Designing a minibinder against a putative transcriptional regulator from Actinomycetes

Target sequence: MTIIDRMSRRGYAAGMSGVIDETHPGADELRLSAVLAALSDPARLAAVRALAAVDEVACTELQQRAGLTIGRSTFSYHQRVLREAGVLQARVRGARRMLSLRRDDLDANFPGLLDAVLDTAAEKL

Starting binder sequence: MSILKKLKKAAKKSNLSSEEKEEAKQLAILYKWMERQKKSGSFIDEKEIEKFIEKIEEFLEEMLKKN

Co-folded model of the target and the binder:
Amino acid sequence: MTIIDRMSRRGYAAGMSGVIDETHPGADELRLSAVLAALSDPARLAAVRALAAVDEVACTELQQRAGLTIGRSTFSYHQRVLREAGVLQARVRGARRMLSLRRDDLDANFPGLLDAVLDTAAEKL
Amino acid sequence: MSILKKLKKAAKKSNLSSEEKEEAKQLAILYKWMERQKKSGSFIDEKEIEKFIEKIEEFLEEMLKKN
Repeated sequence: MTIIDRMSRRGYAAGMSGVIDETHPGADELRLSAVLAALSDPARLAAVRALAAVDEVACTELQQRAGLTIGRSTFSYHQRVLREAGVLQARVRGARRMLSLRRDDLDANFPGLLDAVLDTAAEKL
Repeated sequence: MSILKKLKKAAKKSNLSSEEKEEAKQLAILYKWMERQKKSGSFIDEKEIEKFIEKIEEFLEEMLKKN
């Protein structure tokens, strides 16, 4: 795999709003089982819900917004799982890493999934 | 007993941790979404569905050991 191929497949951003900080799968590389597994963990779900409430958030702020009292290394692992599954992306804006949901990619590949995850009040068990 | 019923039972099981019960609830939500996609005729890779079902079944097997 060439460097150019990796950049194209991994969703490299060309805009002036920031640079994709870490690799993640391209929109055509999302795997249903990986996305569902990433969304099944309660800590990762809390992070996703916190991200859904904003356009983006600094990496250093997401854990607090999610209300998570887990260790910082454990949270970093959960962020990595979400990013590698293609649920979130990271980009650098100045000195900060900013995180956001890949909402358009998730909605295009898995219609209604993010809505189902975020609207637990409407789900009956 | 269906997978969904087993997940709902696990979500209410008193000897499980709150985290385990919450994971069961989340798996139930994801499973319901998946079943709706299958019934609607949406294209979903059957191998990916099988991988997710296997994860649910492993989770349920582990939860039953705590009786």

All structures here are models, and every effect we discuss is computed from a predicted interface rather than measured.

We begin with three mutations to the starting binder, our first parent: Glu19→Asp, Glu22→Asp and Glu48→Arg. Predicted affinity falls sharply, and the model cannot place the variant reliably. In the parent, Glu48 on the binder's third helix forms a salt bridge with the target's Arg31 and hydrogen bonds to the backbone and side chain of its Ser33. Arginine would set positive charge against positive charge, a plausible cause, though both glutamates near the target's Pro42 are also shortened.

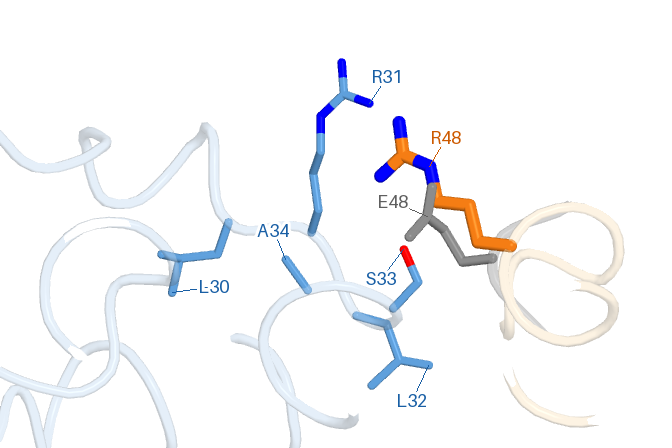
Glu48→Arg near the target's Arg31 and Ser33, with the old side chain gray, the new one orange and target residues blue. Throughout, dashed lines are the polar contacts of just the one model drawn; some don't hold up in repeat predictions, and the text doesn't count them.

Round two combines Glu23→Asp, Glu48→Lys and Phe52→Tyr. The modelled interface deteriorates badly, again with no dependable binding arrangement. Lysine repeats the charge reversal beside the target's Arg31. Tyrosine adds a hydroxyl to a ring that lay against the target's greasy Leu36, and aspartate has less reach toward its Pro42. Any of these could contribute.

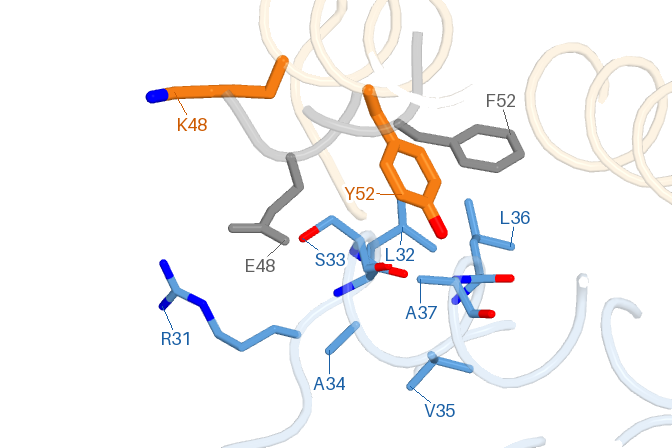
Glu48→Lys and Phe52→Tyr, overlaid on the parent's pose, with target residues Arg31 to Ala37.

Next come Arg36→Tyr, Glu48→Ser and Lys55→Arg, a set predicted to be strongly deleterious. Ser48 still touches the target's Leu32 and Ser33, but the salt bridge and hydrogen bonds are gone, and the binder's Lys51 loses contact too. Position 55 trades the target's Ala37 for its Ser40, while Tyr36 finds no lasting partner. This suggests that simply occupying position 48 is not enough.

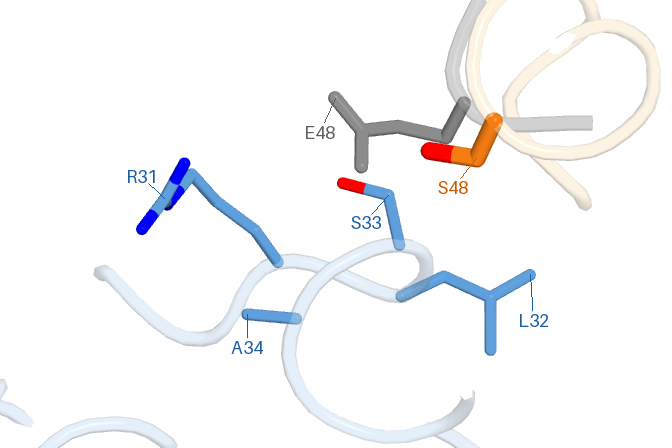
Glu48→Ser beside the target's Arg31, Leu32, Ser33 and Ala34.

In round four, Glu22→Pro, Lys32→Ala and Phe52→Ala lower predicted affinity steeply. The binder shifts on the target. Ala52 touches the target's Leu32, where the larger ring covered its Leu36, and Pro22 no longer rests on its Pro42. The binder's Lys8, Gln26 and Ile29 also lose interactions. Proline can disturb a helix and alanine removes hydrophobic bulk, so either might explain the movement.

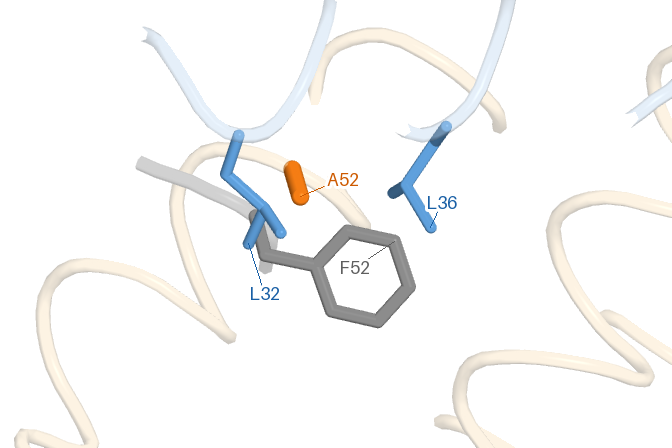
Phe52→Ala near the target's Leu32 and Leu36, with the parent overlaid on the new pose.

Now take Glu23→Asp, Leu30→Tyr and Glu48→Asn. The effect is predicted to be severely deleterious, leaving the binder's position uncertain. Leu30, on the binder's second helix, normally nestles against the target's Leu36, Leu39 and Ser40, where a large ring with a polar tip may fit poorly. Asparagine also removes the charge and some of the length at position 48, so we cannot single out the tyrosine.

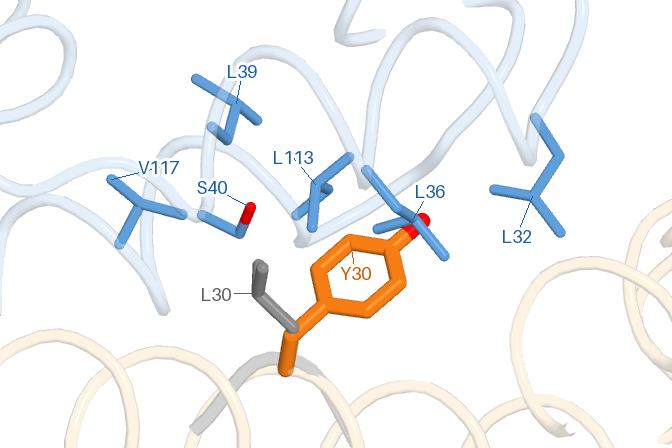
Leu30→Tyr, overlaid on the parent's pose, among target residues including Leu36, Leu39 and Ser40.

With Leu27→Glu and Glu48→Ala, the modelled interface deteriorates greatly. Ala48 stays against the target's Leu32 and Ser33, but a methyl group cannot replace glutamate's polar bonds. Glu27 gives up the contact leucine made with the target's Ser40, and the neighboring binder residue Gln26 loses its hydrogen bond to the backbone of the target's Leu39. Both helices appear to loosen their hold.

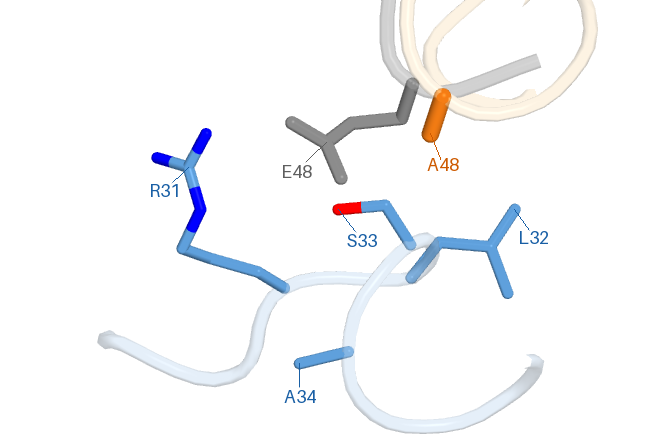
Glu48→Ala beside the target's Arg31, Leu32, Ser33 and Ala34.

Round seven pairs Glu20→Asp with Leu27→Arg. Predicted affinity rises, and this variant becomes the parent. Position 20 has no lasting target contact before or after, while Arg27 lies against the target's Ser40 just as leucine did. Arginine's long stem can provide packing while its charged tip stays in water, but the contacts do not explain the gain or say which mutation supplies it.

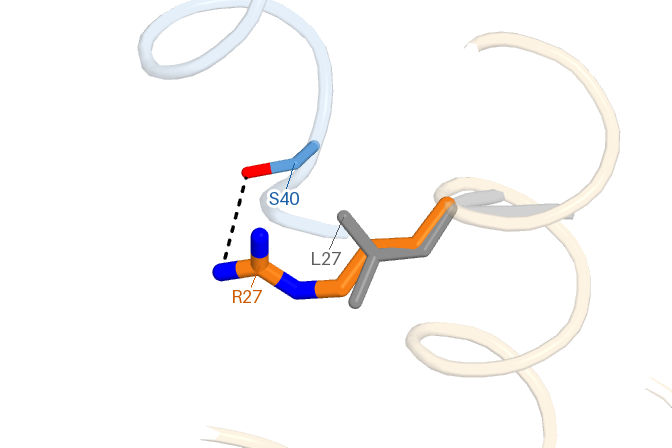
Leu27→Arg next to the target's Ser40.

On this new parent we try Lys8→Ser and Arg36→His. The pair is predicted to be deleterious. Lys8, on the binder's first helix, leans on Leu125 at the end of the target chain, and serine does not keep that contact. His36 likewise loses arginine's faint touch on the target's Ala116. Long side chains may help by reaching these outlying partners.

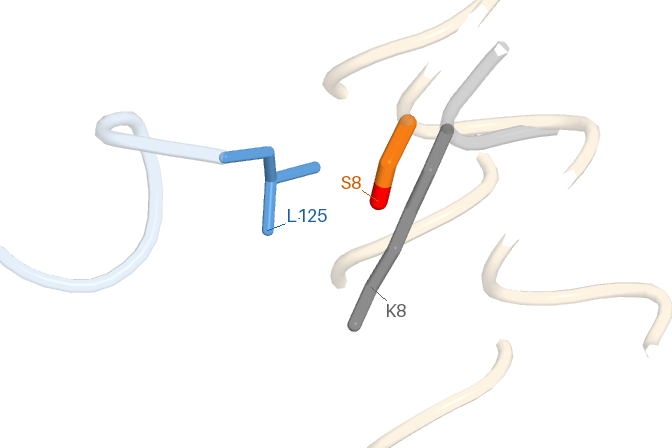
Lys8→Ser near the target's Leu125.

Round nine brings Gln26→Ile and Ile44→Leu, and predicted affinity drops a long way. Gln26 lay against the target's Ser40 and Leu45, whereas isoleucine meets its Pro42 and Leu45. Leu44, in a binder loop, sits more firmly on the target's Leu32. Other contacts appear too, but the binder's Trp33 loses the target's Leu36, and Glu48 loses packing on the target's Ser33. Those losses may outweigh the gains.

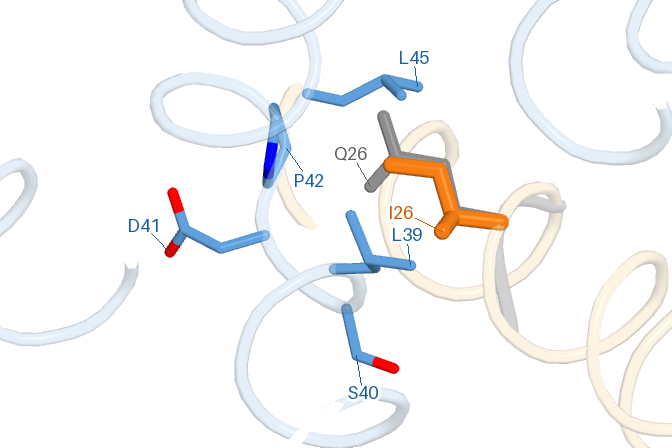
Gln26→Ile beside the target's Ser40, Pro42 and Leu45.

Then we have Gln26→Ile, Met34→Val and Asn67→Gln. The modelled interface suffers heavily, and no trustworthy pose emerges. Of the original residues, only Gln26 has steady target contacts. Isoleucine and valine both branch close to the backbone and favor helices less than the residues they replace, so the binder's second helix might be affected, but that is conjecture.

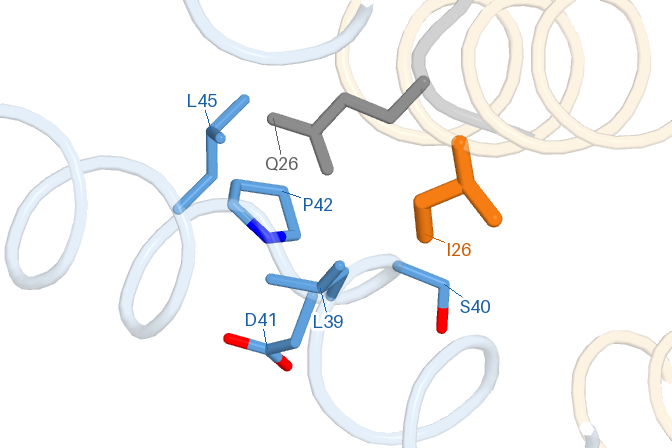
Gln26→Ile, overlaid on the parent's pose, near the target's Ser40, Pro42 and Leu45.

Met34→Val with Gln37→Ala is predicted to be highly deleterious. The model cannot settle on a placement. In the parent, Gln37 hydrogen bonds to the backbone of Pro111 in a target loop, which an alanine side chain cannot do. That is a tempting explanation, but Val34 was also in the previous variant and may carry its own cost.

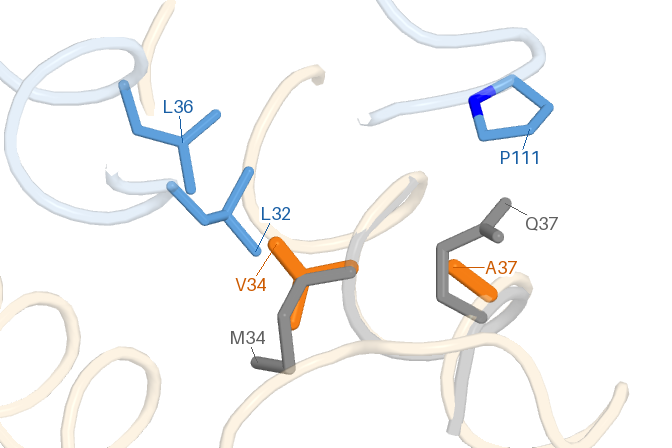
Gln37→Ala and Met34→Val with the target's Leu32, Leu36 and Pro111.

In round twelve, Glu23→Ile and Glu48→Leu send predicted affinity far down. The pose is again unresolved. Isoleucine might seem a reasonable neighbor for the target's Pro42, but leucine removes the hydrogen bonds that Glu48 makes in this parent to the target's Ser33 and the backbone of its Leu32. Covering those polar groups without satisfying them is probably costly.

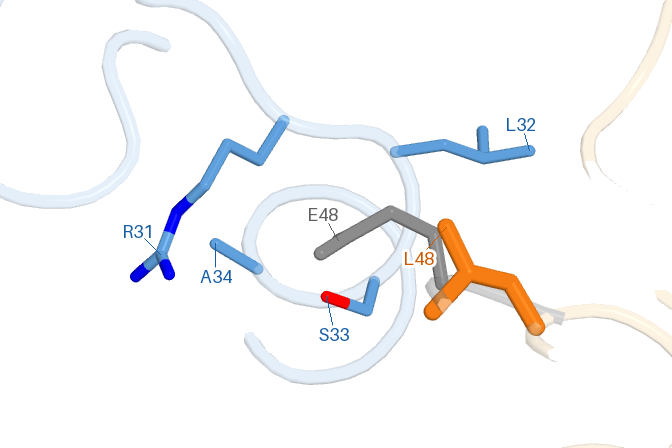
Glu48→Leu beside the target's Arg31, Leu32, Ser33 and Ala34.

The next mutations are Glu19→Thr, Gln26→Ile and Gln37→Ala. The modelled interface deteriorates drastically, with no convincing placement. Glu19 only grazed the target's Pro42, so suspicion falls more on the glutamines, one facing the target's Leu45 and the other bonding to its Pro111. This variant cannot separate their effects.

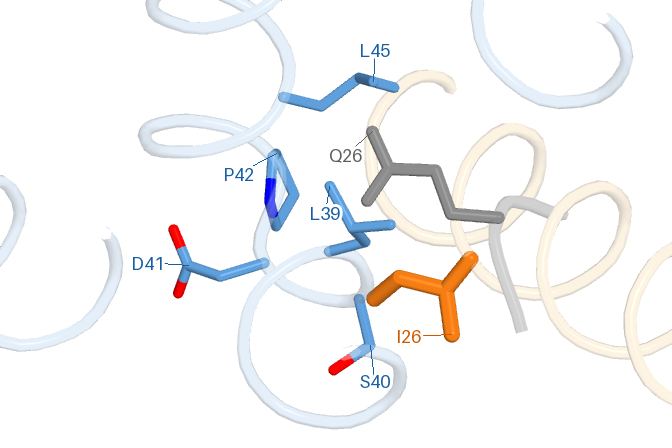
Gln26→Ile, overlaid on the parent's pose, with target residues Leu39 to Pro42 and Leu45.

Round fourteen tests Ser42→Val and Glu58→Asp, which together are predicted to be neutral. Neither the loop position nor the one on the third helix holds a target contact, before or after. The binder's Ile44 gains packing on the target's Leu32 while Glu48 loses it. With little changed overall, the parent stays.

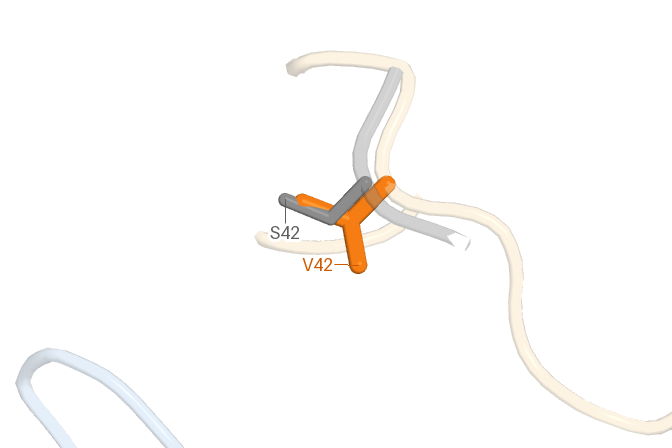
Ser42→Val, with no target residue close enough to be drawn.

With Glu23→Met, Lys25→Ile and Ile29→Met, predicted affinity falls markedly. Met23 spreads from the target's Pro42 onto its Ser40, Asp41 and Leu45, and the binder's Glu22 gains a salt bridge to the target's Arg49. However, position 25 moves from the target's Leu125 to its Ala122, Met29 only brushes its Ala116, and the binder's Leu30 exchanges the target's Leu39 and Ser40 for Val117. The new contacts apparently cannot compensate for disturbed central packing.

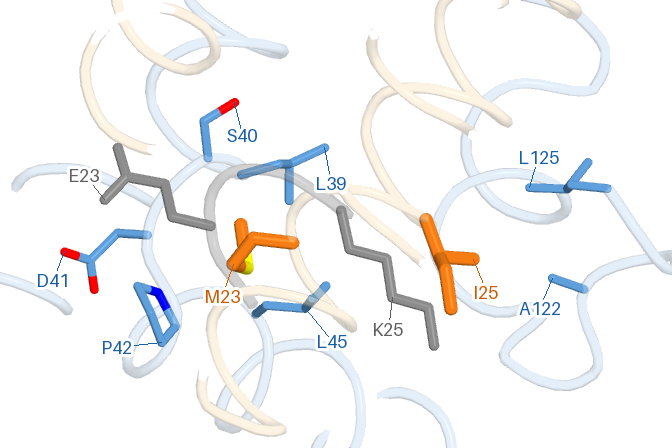
Glu23→Met and Lys25→Ile with target residues including Pro42, Leu45, Ala122 and Leu125.

Now consider Ala28→Leu and Glu48→Ile. The prediction is strongly deleterious, and the binder has no well-defined position. Ala28 had only a glancing contact with the target's Leu125, so the effect of extra bulk there is unclear. Isoleucine at 48, like leucine earlier, offers no hydrogen bonding group to the target's Ser33, which seems the likelier problem.

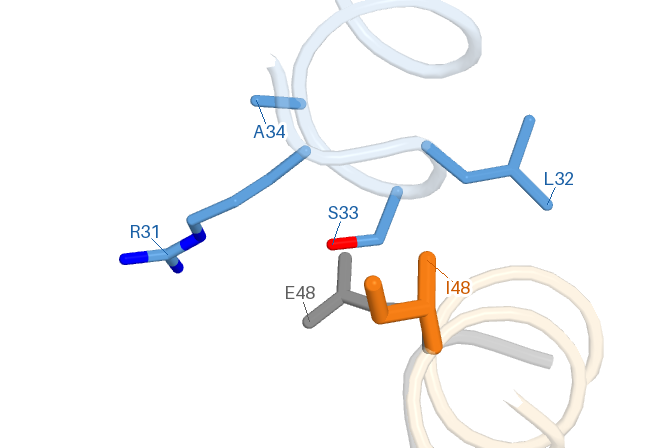
Glu48→Ile, overlaid on the parent's pose, near the target's Arg31, Leu32 and Ser33.

Round seventeen combines Gln26→Phe, Arg36→Met and Glu48→Asn. Once more the modelled interface deteriorates severely, without a reliable pose. Phenylalanine may crowd the target's Ser40 and Leu45, while methionine replaces a residue that scarcely met the target. Asparagine can hydrogen bond, but it is neutral and may be too short to reproduce glutamate's bonds around the target's Ser33.

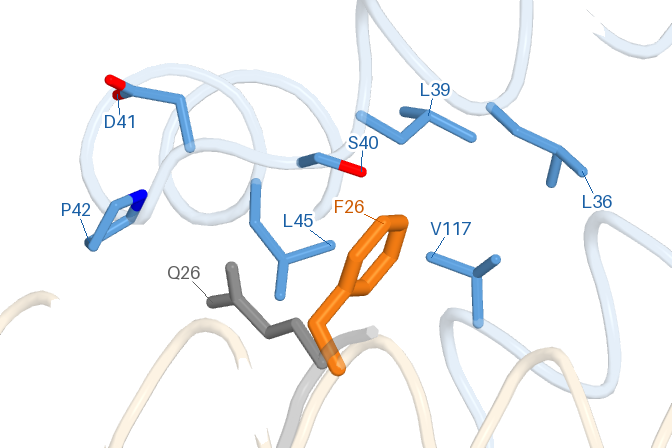
Gln26→Phe among target residues including Leu39, Ser40, Pro42 and Leu45.

In round eighteen, the mutations are Gln26→Ile, Phe43→Gly and Ile44→Leu. Predicted affinity rises, and all three are kept. Ile26 retains the target's Ser40 and Leu45 and adds its Pro42, while Leu44 settles on the target's Leu32. Compare round nine, which differs only in keeping Phe43: in this background, glycine turns a large predicted loss into a gain. Position 43 has no steady target contact either way, so the effect is probably indirect. Perhaps a more flexible loop lets both hydrophobic residues fit without disturbing the binder's Trp33 and Glu48.

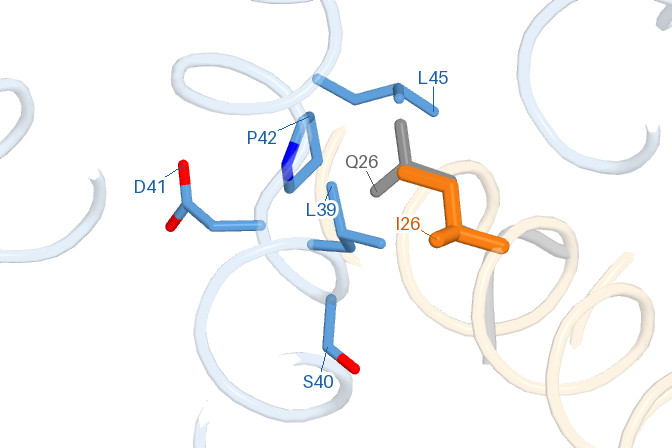
Gln26→Ile beside the target's Leu39, Ser40, Asp41, Pro42 and Leu45.

That variant is the best overall, with a confidently modelled interface and much higher predicted affinity than the start. It carries Glu20→Asp, Gln26→Ile, Leu27→Arg, Phe43→Gly and Ile44→Leu.

Final binder sequence: MSILKKLKKAAKKSNLSSEDKEEAKIRAILYKWMERQKKSGSGLDEKEIEKFIEKIEEFLEEMLKKN

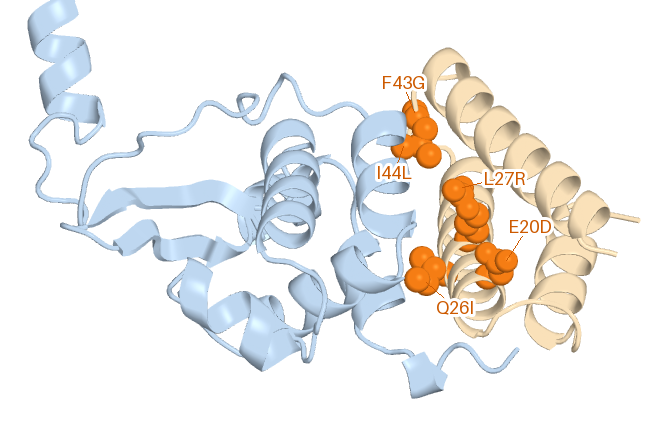
The final complex, with the target pale blue, the binder pale orange and side chains that differ from the start as orange spheres.

So what does this target want? The predictions favor a hydrophobic face on the binder's second helix. Leu30 meets the target's Leu36 and Leu39, and Ile29 its Ala116 and Val117. The binder's Trp33, never mutated here, spans the target's Leu32, Leu36, Phe110 and Leu113 and joins Gln37 in hydrogen bonding to the backbone of the target's Pro111. Phe52 adds an aromatic ring against the target's Leu36. Ile26 and Leu44 extend this surface, but are favored only in the variant that also has Gly43.

Beside that patch, the predictions favor glutamate at binder position 48, with the length and charge to engage the target's Ser33 and Arg31. Every variant replacing it fares far worse in the models, although each has other mutations too. At the rim, they favor long binder side chains: Lys8 and Lys25 against the target's Leu125, Glu22 and Glu23 against its Pro42, and Arg27 against its Ser40. They argue against positive, short or hydrophobic residues at 48, against proline in the second helix, and against gaining outlying contacts at the expense of the packing around the binder's Leu30 and Trp33.